# Shaping a minibinder against a Bacillales transposase

How do you grip a patch of protein made of exposed strands and loops? A strand offers backbone hydrogen bonds, but these are much the same on any protein, and water can make them too. Recognition also takes side chains that cover nonpolar surface without stranding polar groups. That is our problem on this transposase family protein from Bacillales.

Here is the target: MYKQFTTDLVHLPSFELGEIYKMNGVWEIQLIPRQQSFICPLCFQKSVNHARPKERVLKHLFIPTHGLIYVRVPVYRQRCDDCGISWSVEWPGIPQRGKVTNRFKEMVIQECKGNTFQSVSKKTGISPSTITHWFYQE

And here is our starting binder, 79 residues long: QPYLRLPFRIGERPYRIYMDPGNERAIERIRAFLRRIYRRNRRGRRDVARILRDALRRNRDRYARDVVRDFAREFGIRL

In silico complex, binder last:
């Protein structure tokens, strides 16, 4: 699989793809952010890491022949000492909370238009009650 | 300890800012920033109102909530 095709399939433009590996029957893709230094939103000076960057592991894709595809997303918390503030860096397509990307949630909802919630739940590992909430929340 | 949470957007980028509500320097910097948004146009006034109303919902600490109310009073905004 060509790197450019895999990058287009993943479609998370804030990131380049890092290491791709399979563990315990699931694929994980390391995301490397294109931007790794940031500015304070109040004074526009370069900010610093508030803490050591952490990672989140989120469901991103489901491919029938490969199963669930996870992404490993860096979590940056920034601090500006001059302004006395901190904040978390947000990435397009990555919600602030939860264990799925926006695209995965959208895929689950689309799957429910042609399949039972139970069958979608079995394929995706998302509980039927969560799927119900997503489908009717709109 | 308790922090003041301020959700706002710069361009299309959302920010969720955290600060010590007793930090006078941080309060002054936030006030200056909100004032700049407020003065820009009618949309800026709505944006400040939205930021402060959302901040009030997201903060549970009484002192932090009083700071948000103080900002609202400065701009004539009802929460």
């Amino acid at each position: 699989m060509y790197k450019q095709f895999t990058t287009d399939l993943v479609h998370l433009p804030s990131f380049e793809l890092g290491e791709i590996y399979k563990m315990n029957g699931v694929w994980e893709i390391q995301l490397i952010p294109r931007q790794q230094s940031f500015i304070c939103p109040l004074c526009f000076q370069k900010s610093v890491n508030h803490a050591r960057p952490k990672e989140r592991v989120l469901k991103h894709l489901f491919i029938p022949t490969h199963g669930l595809i996870y992404v490993r997303v860096p979590v940056y918390r920034q601090r500006c000492d001059d302004c006395g503030i901190s904040w978390s860096v947000e990435w397009p397509g990555i919600p602030q909370r939860g264990k799925v990307t926006n695209r995965f949630k959208e895929m689950v909802i689309q799957e429910c238009k042609g399949n039972t919630f139970q069958s979608v739940s079995k394929k995706t590992g998302i509980s039927p009650s969560t799927i119900t909430h997503w489908f009717y929340q709109e | 300890q308790p922090y003041l949470r301020l959700p706002f957007r710069i361009g299309e980028r959302p920010y969720r800012i955290y600060m010590d509500p007793g930090n006078e320097r941080a309060i002054e910097r936030i006030r200056a920033f909100l004032r700049r948004i407020y003065r820009r146009n009618r949309r800026g006034r709505r944006d400040v109102a939205r930021i402060l109303r959302d901040a009030l919902r997201r903060n549970r600490d009484r002192y932090a909530r009083d700071v948000v109310r103080d900002f609202a009073r400065e701009f004539g905004i009802r929460l």

The structures and binding effects I describe all come from a predictive model, and none is measured in a laboratory.

At the outset, the binder's second strand pairs with the target backbone at S86, while its first strand and first helix meet the neighbouring loops. Substitutions always refer to the binder. Each mutant is made from the best design so far, the incumbent, and compared with it.

## I17Y

With I17Y, predicted affinity decreases sharply. The original isoleucine, on the second strand, rests against the target's I85, whereas the mutant yields no reliable bound structure. We can only infer why: a long aromatic side chain with a hydroxyl may be a poor fit where a compact, branched one sat.

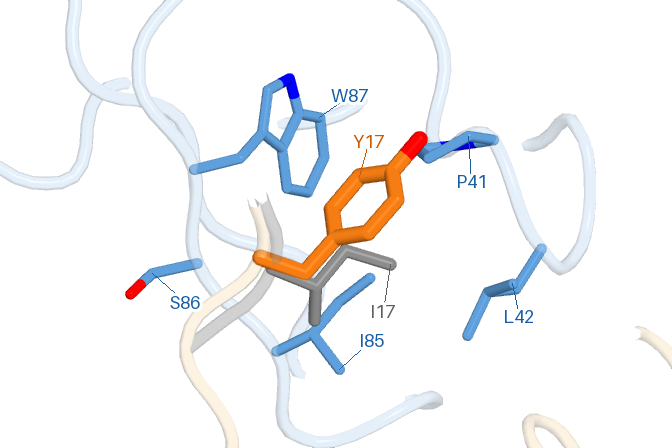
I17Y near target P41, L42 and I85, with the old side chain gray, the new one orange and the target's residues blue. In every panel, a dashed line is a polar contact in that particular model; only those that persist from model to model count as bonds in the text.

## Y15W + N23Y + F33L

Y15W + N23Y + F33L is far inferior by the score. In the incumbent, Y15 lies against target P41 and W87, loop residue N23 grazes target G84, and F33 on the first helix covers target L42. The model cannot place the mutant with confidence, and we cannot separate the three substitutions.

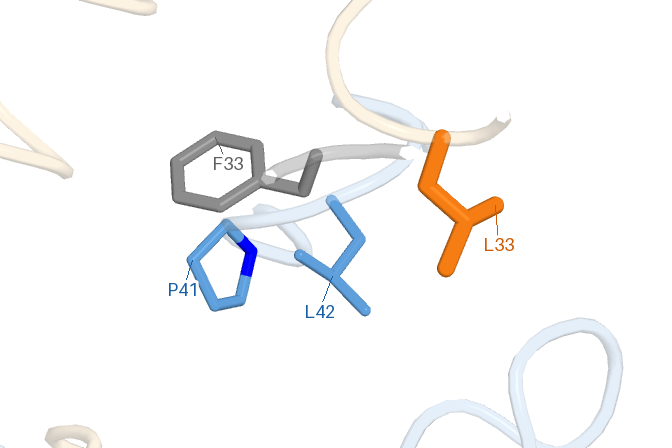
F33L beside target P41 and L42.

## A26F

A26F is expected to hurt a great deal. Here the first helix sets an alanine against the target's G84. Glycine has no side chain, so the helix can approach closely, and a phenyl ring probably needs more room than that leaves. No dependable complex emerges.

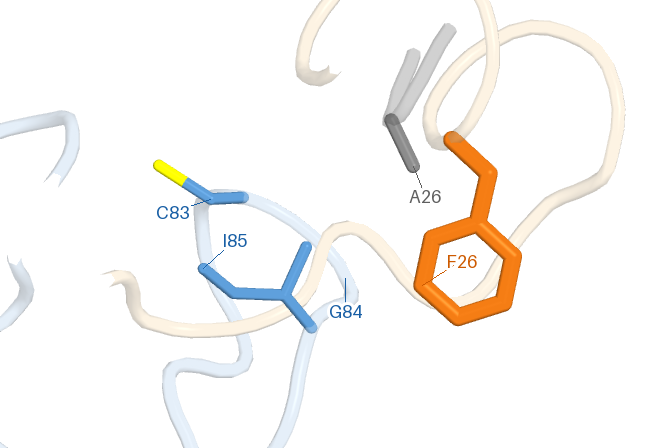
A26F laid onto the earlier design's pose, near target C83, G84 and I85.

## R13L

R13L leaves predicted affinity about where it was. The arginine, on the second strand, has no lasting contact at this stage, while leucine reaches target Q35, V89 and W91. Binder P14 and R16 add backbone hydrogen bonds to target E90 and S88, and binder Y15 trades target P41 for V89. More contacts need not make a better design, and we keep the arginine.

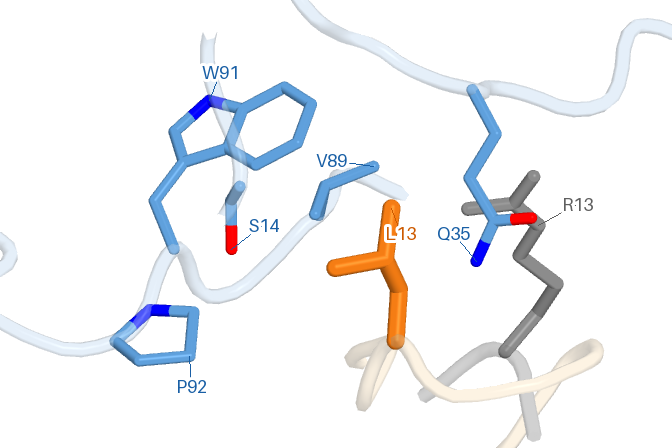
R13L near target Q35, V89 and W91, with the old binder laid onto the new pose.

## I30V

I30V is expected to help, and it becomes the incumbent. Removing one carbon from this first-helix residue reduces its packing on target L42 to a light touch, while binder M19 gains contact with target I85. Perhaps the smaller side chain lets its neighbours settle more comfortably against the target.

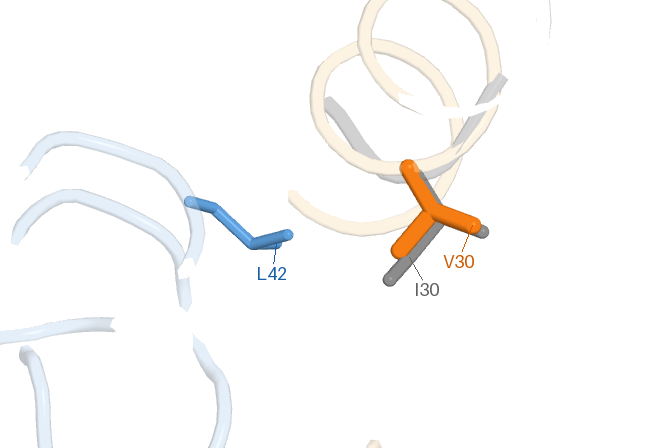
I30V beside target L42.

## F8I + Y15W + I17Y

For F8I + Y15W + I17Y, predicted affinity decreases steeply. The original strand residues cover nonpolar target surface: F8 meets P41, Y15 meets P41 and W87, and I17 meets I85. The mutant has no trustworthy placement. Since I17Y alone has already done similar damage, we learn little about its companions.

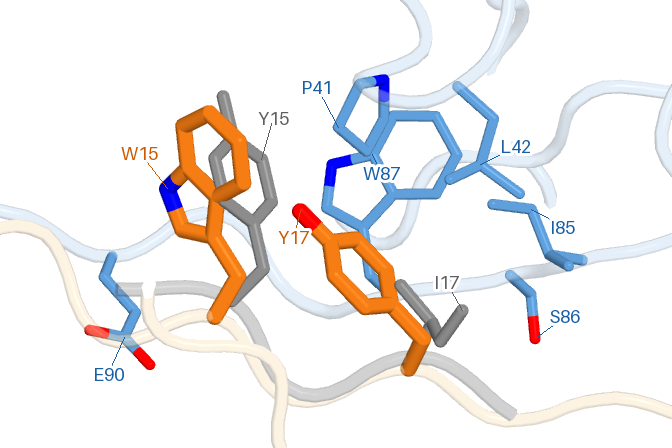
I17Y and Y15W near target P41, L42, I85 and W87.

## I10L

I10L is superior by the score, so we carry it forward with V30. Both isomers pack from the first strand onto the target's P41, and the only other change is that binder R16 loses a hydrogen bond to target Q96. Leucine's branching may suit the proline ring better, but the contacts do not explain the gain.

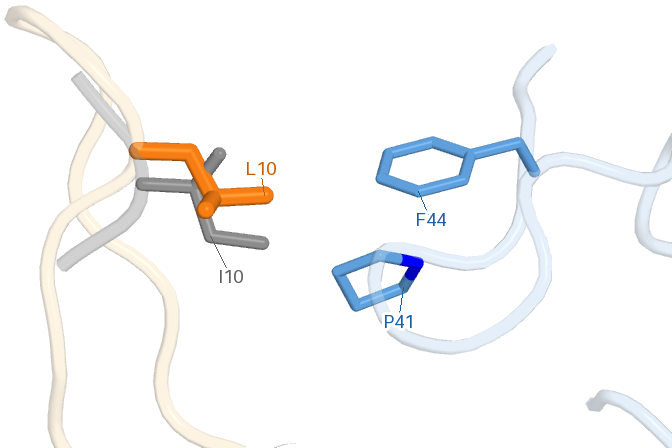
I10L near target P41 and F44.

## D66R + V68I + D70S

D66R + V68I + D70S is expected neither to help nor to hurt. These third-helix positions make no sustained contact with the target before or after, which may be why a sizeable charge change matters so little. Binder I17 loses contact with target L42, and the incumbent stays.

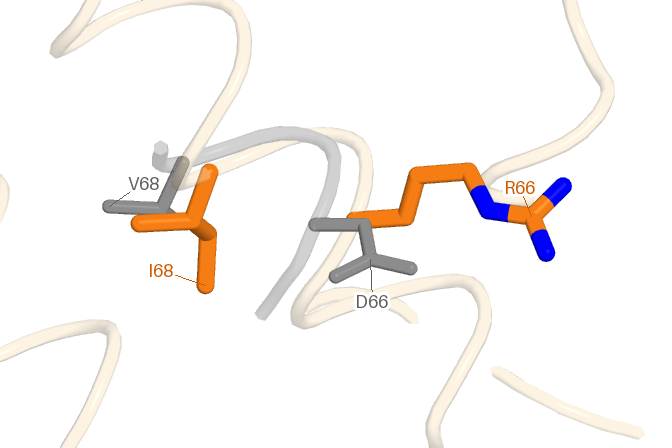
D66R and V68I, with no target residue close enough to be drawn.

## L10A + R25E + R29K

A large decrease in predicted affinity follows L10A + R25E + R29K. Alanine no longer reaches target P41. On the first helix, R25 had donated a hydrogen bond to the backbone of target D82; glutamate cannot, and it brings negative charge near an aspartate. K29 keeps the contact with target C83 and bonds to the D82 backbone itself, and binder R16 regains target Q96. Neither rescues the mutant, which may suffer from lost packing, repulsion or both.

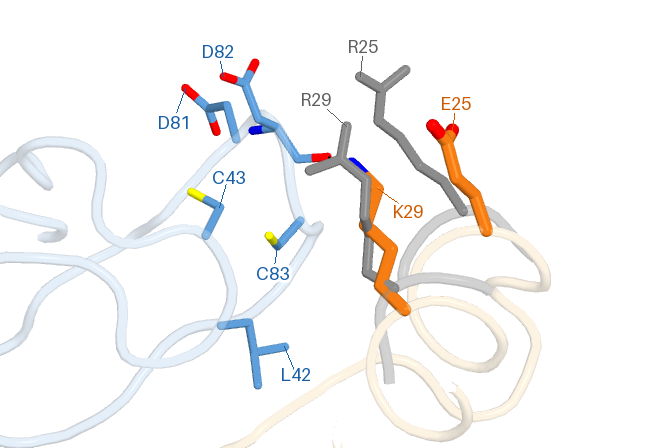
R29K and R25E near target L42, D82 and C83.

## P7A + Y18Q + I77V

Predicted affinity increases with P7A + Y18Q + I77V, and all three join the incumbent. Binder positions 7, in the first strand, and 77, in a loop, have no regular target contact either way. At position 18, glutamine preserves the backbone pairing with target S86 and adds packing and a hydrogen bond to target R77. An amide is a natural partner for arginine, so Y18Q is a plausible source of the gain, though it is never tested alone.

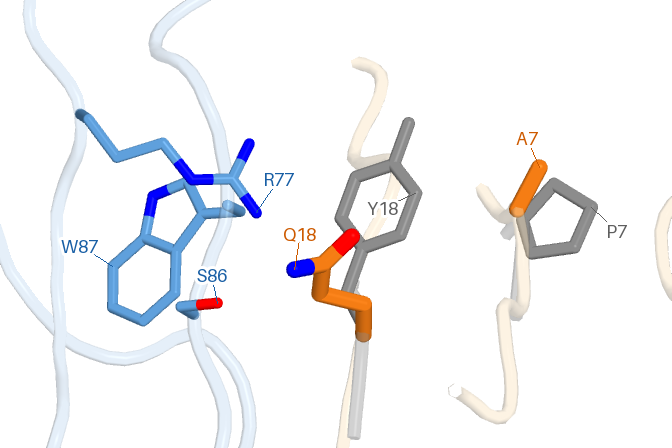
Y18Q and P7A, with target R77, S86 and W87.

## R13P

R13P is expected to hurt badly. In the current incumbent, R13 hydrogen-bonds to target Q35. Proline instead lies against target E90 and P92, and the binder shifts: F8 and L10 leave target P41, and P14 leaves target E90. Because leucine was tolerated here earlier, I suspect proline's constrained backbone more than the missing arginine.

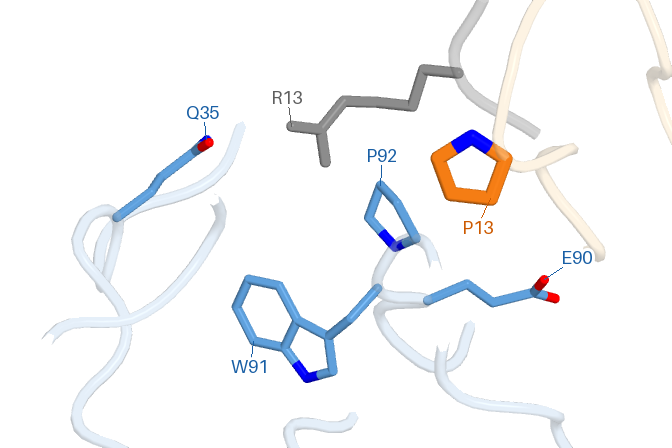
R13P near target Q35, E90 and P92.

## N23K

N23K comes out level by the score and is not kept. Asparagine and lysine both just brush the target's G84 from a binder loop, so the added charge apparently finds no partner.

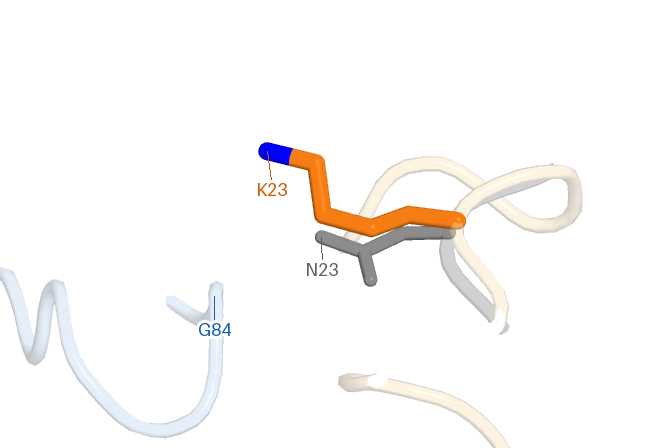
N23K beside target G84.

## I17H + N23Y + R29K

I17H + N23Y + R29K proves greatly inferior by the score. In the incumbent, I17 packs against target L42 and I85, N23 skims target G84, and R29 rests on target C83. The mutant gives no credible complex. A polar histidine between two aliphatic side chains is my suspect, though the other substitutions may contribute.

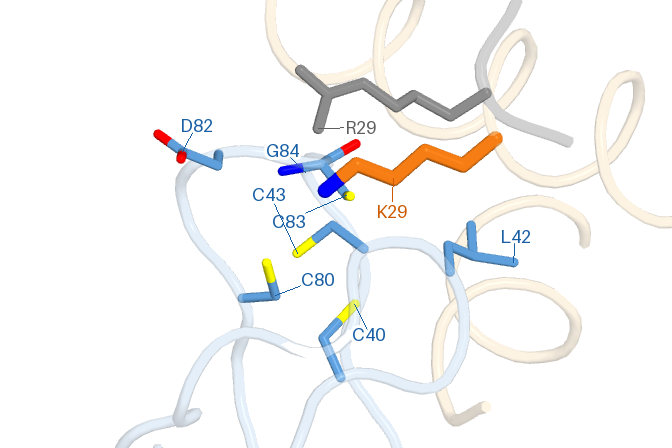
R29K laid onto the earlier design's pose, near target L42, D82 and C83.

## Y15W + R25E + A26I

With Y15W + R25E + A26I, we see predicted affinity decrease heavily. Tryptophan retains tyrosine's contacts with target P41 and W87, but E25 gives up the hydrogen bond and packing at target D82. Isoleucine presses on target C83 and G84, which alanine only grazed. Further along, binder R13 and P14 lose target Q35 and E90. Crowding and charge at the helix are plausible causes, but neither is isolated.

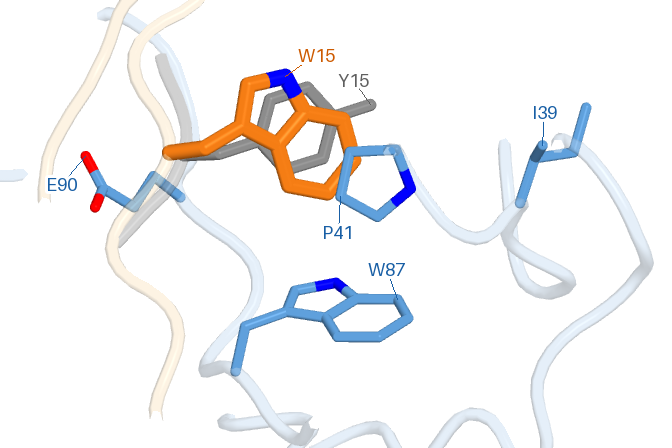
Y15W near target I39, P41 and W87.

## Q1N + M19F + R42A

Q1N + M19F + R42A makes no real difference to predicted affinity, and the incumbent holds. Binder positions 1, at the terminus, and 42, in the second helix, stay clear of the target. Phenylalanine at 19 meets target I85 as methionine did, suggesting some freedom of shape at this strand position.

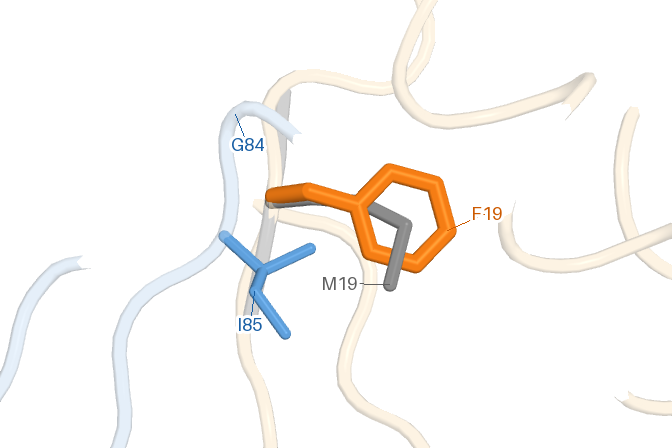
M19F near target G84 and I85.

## M19L + R29E + F33Q

M19L + R29E + F33Q is expected to hurt, although the contacts survive. L19 still meets target I85, Q33 still meets target L42, and E29 adds L42 to its contact with target C83. Binder F8 also reaches that leucine. But look at the chemistry: a polar amide replaces a phenyl ring, and a carboxylate arrives beside the same nonpolar target residue. That may be the cost, though the substitutions are not tested separately.

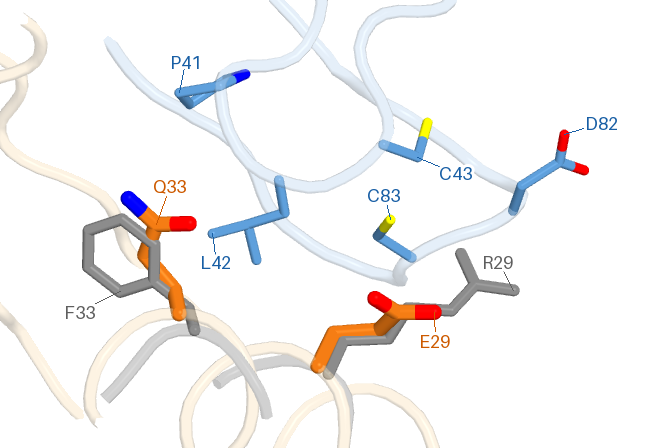
R29E and F33Q near target L42, D82 and C83.

## F8Y + I17L + A26I

F8Y + I17L + A26I falls far behind by the score, with no convincing bound arrangement. It adds a hydroxyl where F8 meets target P41, moves the branch where I17 meets target L42 and I85, and adds bulk where A26 approaches target G84. The last change echoes A26F, so we cannot pin the result on leucine or tyrosine.

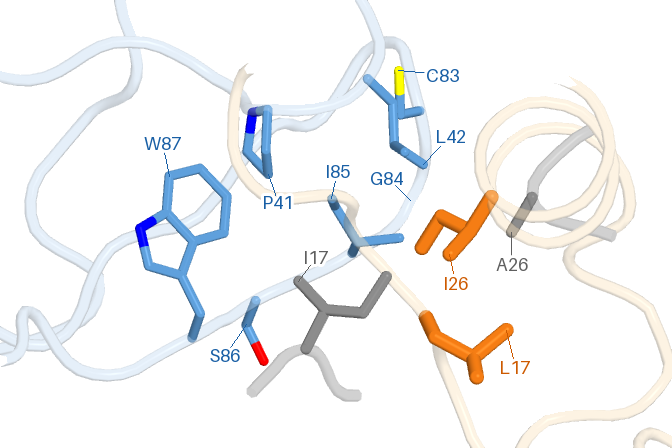
I17L and A26I laid onto the earlier design's pose, near target L42, G84 and I85.

## Y15R

Y15R decreases predicted affinity. Tyrosine spans target P41 and W87, while arginine keeps only P41. Binder F8 and L10 also come away from that proline, and binder R13 loses its bond to target Q35. The aromatic ring seems to support a whole cluster of contacts in a way that a flexible, charged chain cannot.

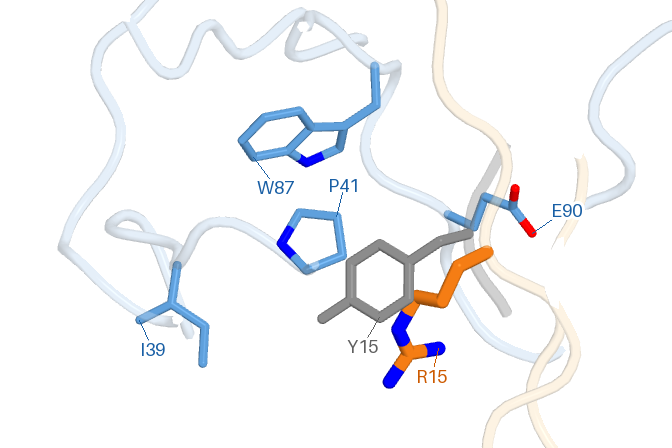
Y15R near target P41 and W87.

## I17M

I17M is inferior by the score. Methionine touches target L42 and I85 just as isoleucine does, so the contacts alone do not account for this. Tyrosine, histidine, leucine and methionine all lack isoleucine's branch next to the backbone, which favors a strand and may fix the fit. Remember, though, that histidine and leucine come only in combinations.

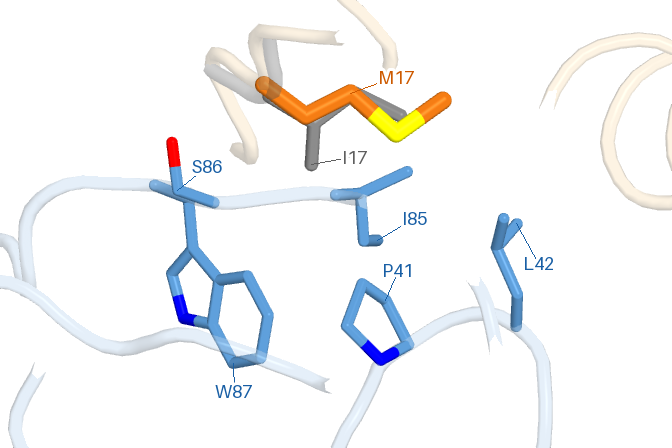
I17M near target L42 and I85.

## What the target asks of a binder

The best design carries P7A + I10L + Y18Q + I30V + I77V, and it is far superior to the start by the score, with a confidently modelled interface.

Its sequence is: QPYLRLAFRLGERPYRIQMDPGNERAIERVRAFLRRIYRRNRRGRRDVARILRDALRRNRDRYARDVVRDFAREFGVRL

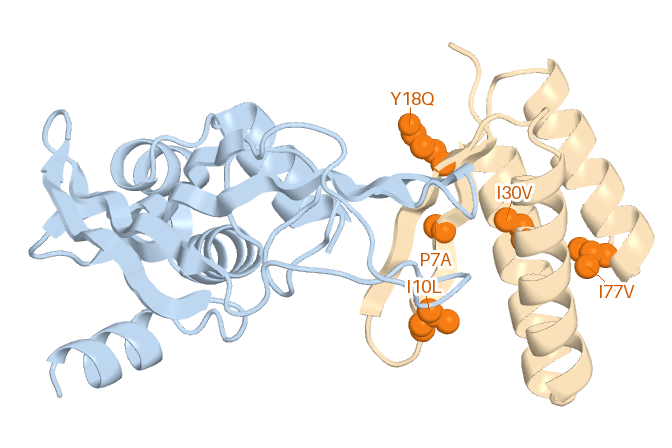
The whole final complex, with the target pale blue, the binder pale orange and the side chains that differ from the start as orange spheres.

The predictions favor a strand paired with target S86 and flanked by well-fitted nonpolar side chains. Binder F8, L10 and an aromatic Y15 gather around target P41, with Y15 also reaching W87. Isoleucine at binder position 17 fits target L42 and I85, while position 19 appears to accept more than one hydrophobic shape. On the helix, the predictions favor a small residue at 26, valine at 30 and, less certainly, phenylalanine at 33.

Polar contacts complete the modelled interface. Binder Q18 bonds to target R77, binder R25 to the backbone of target D82, and binder R16 forms a salt bridge with target E90, although their individual worth is untested.

What the predictions discourage is replacing binder I17, adding bulk at 26, or putting proline at 13 or arginine at 15. On the weaker evidence of combined substitutions, they also disfavor acids at binder positions 25 and 29, alanine at 10 and a polar residue at 33.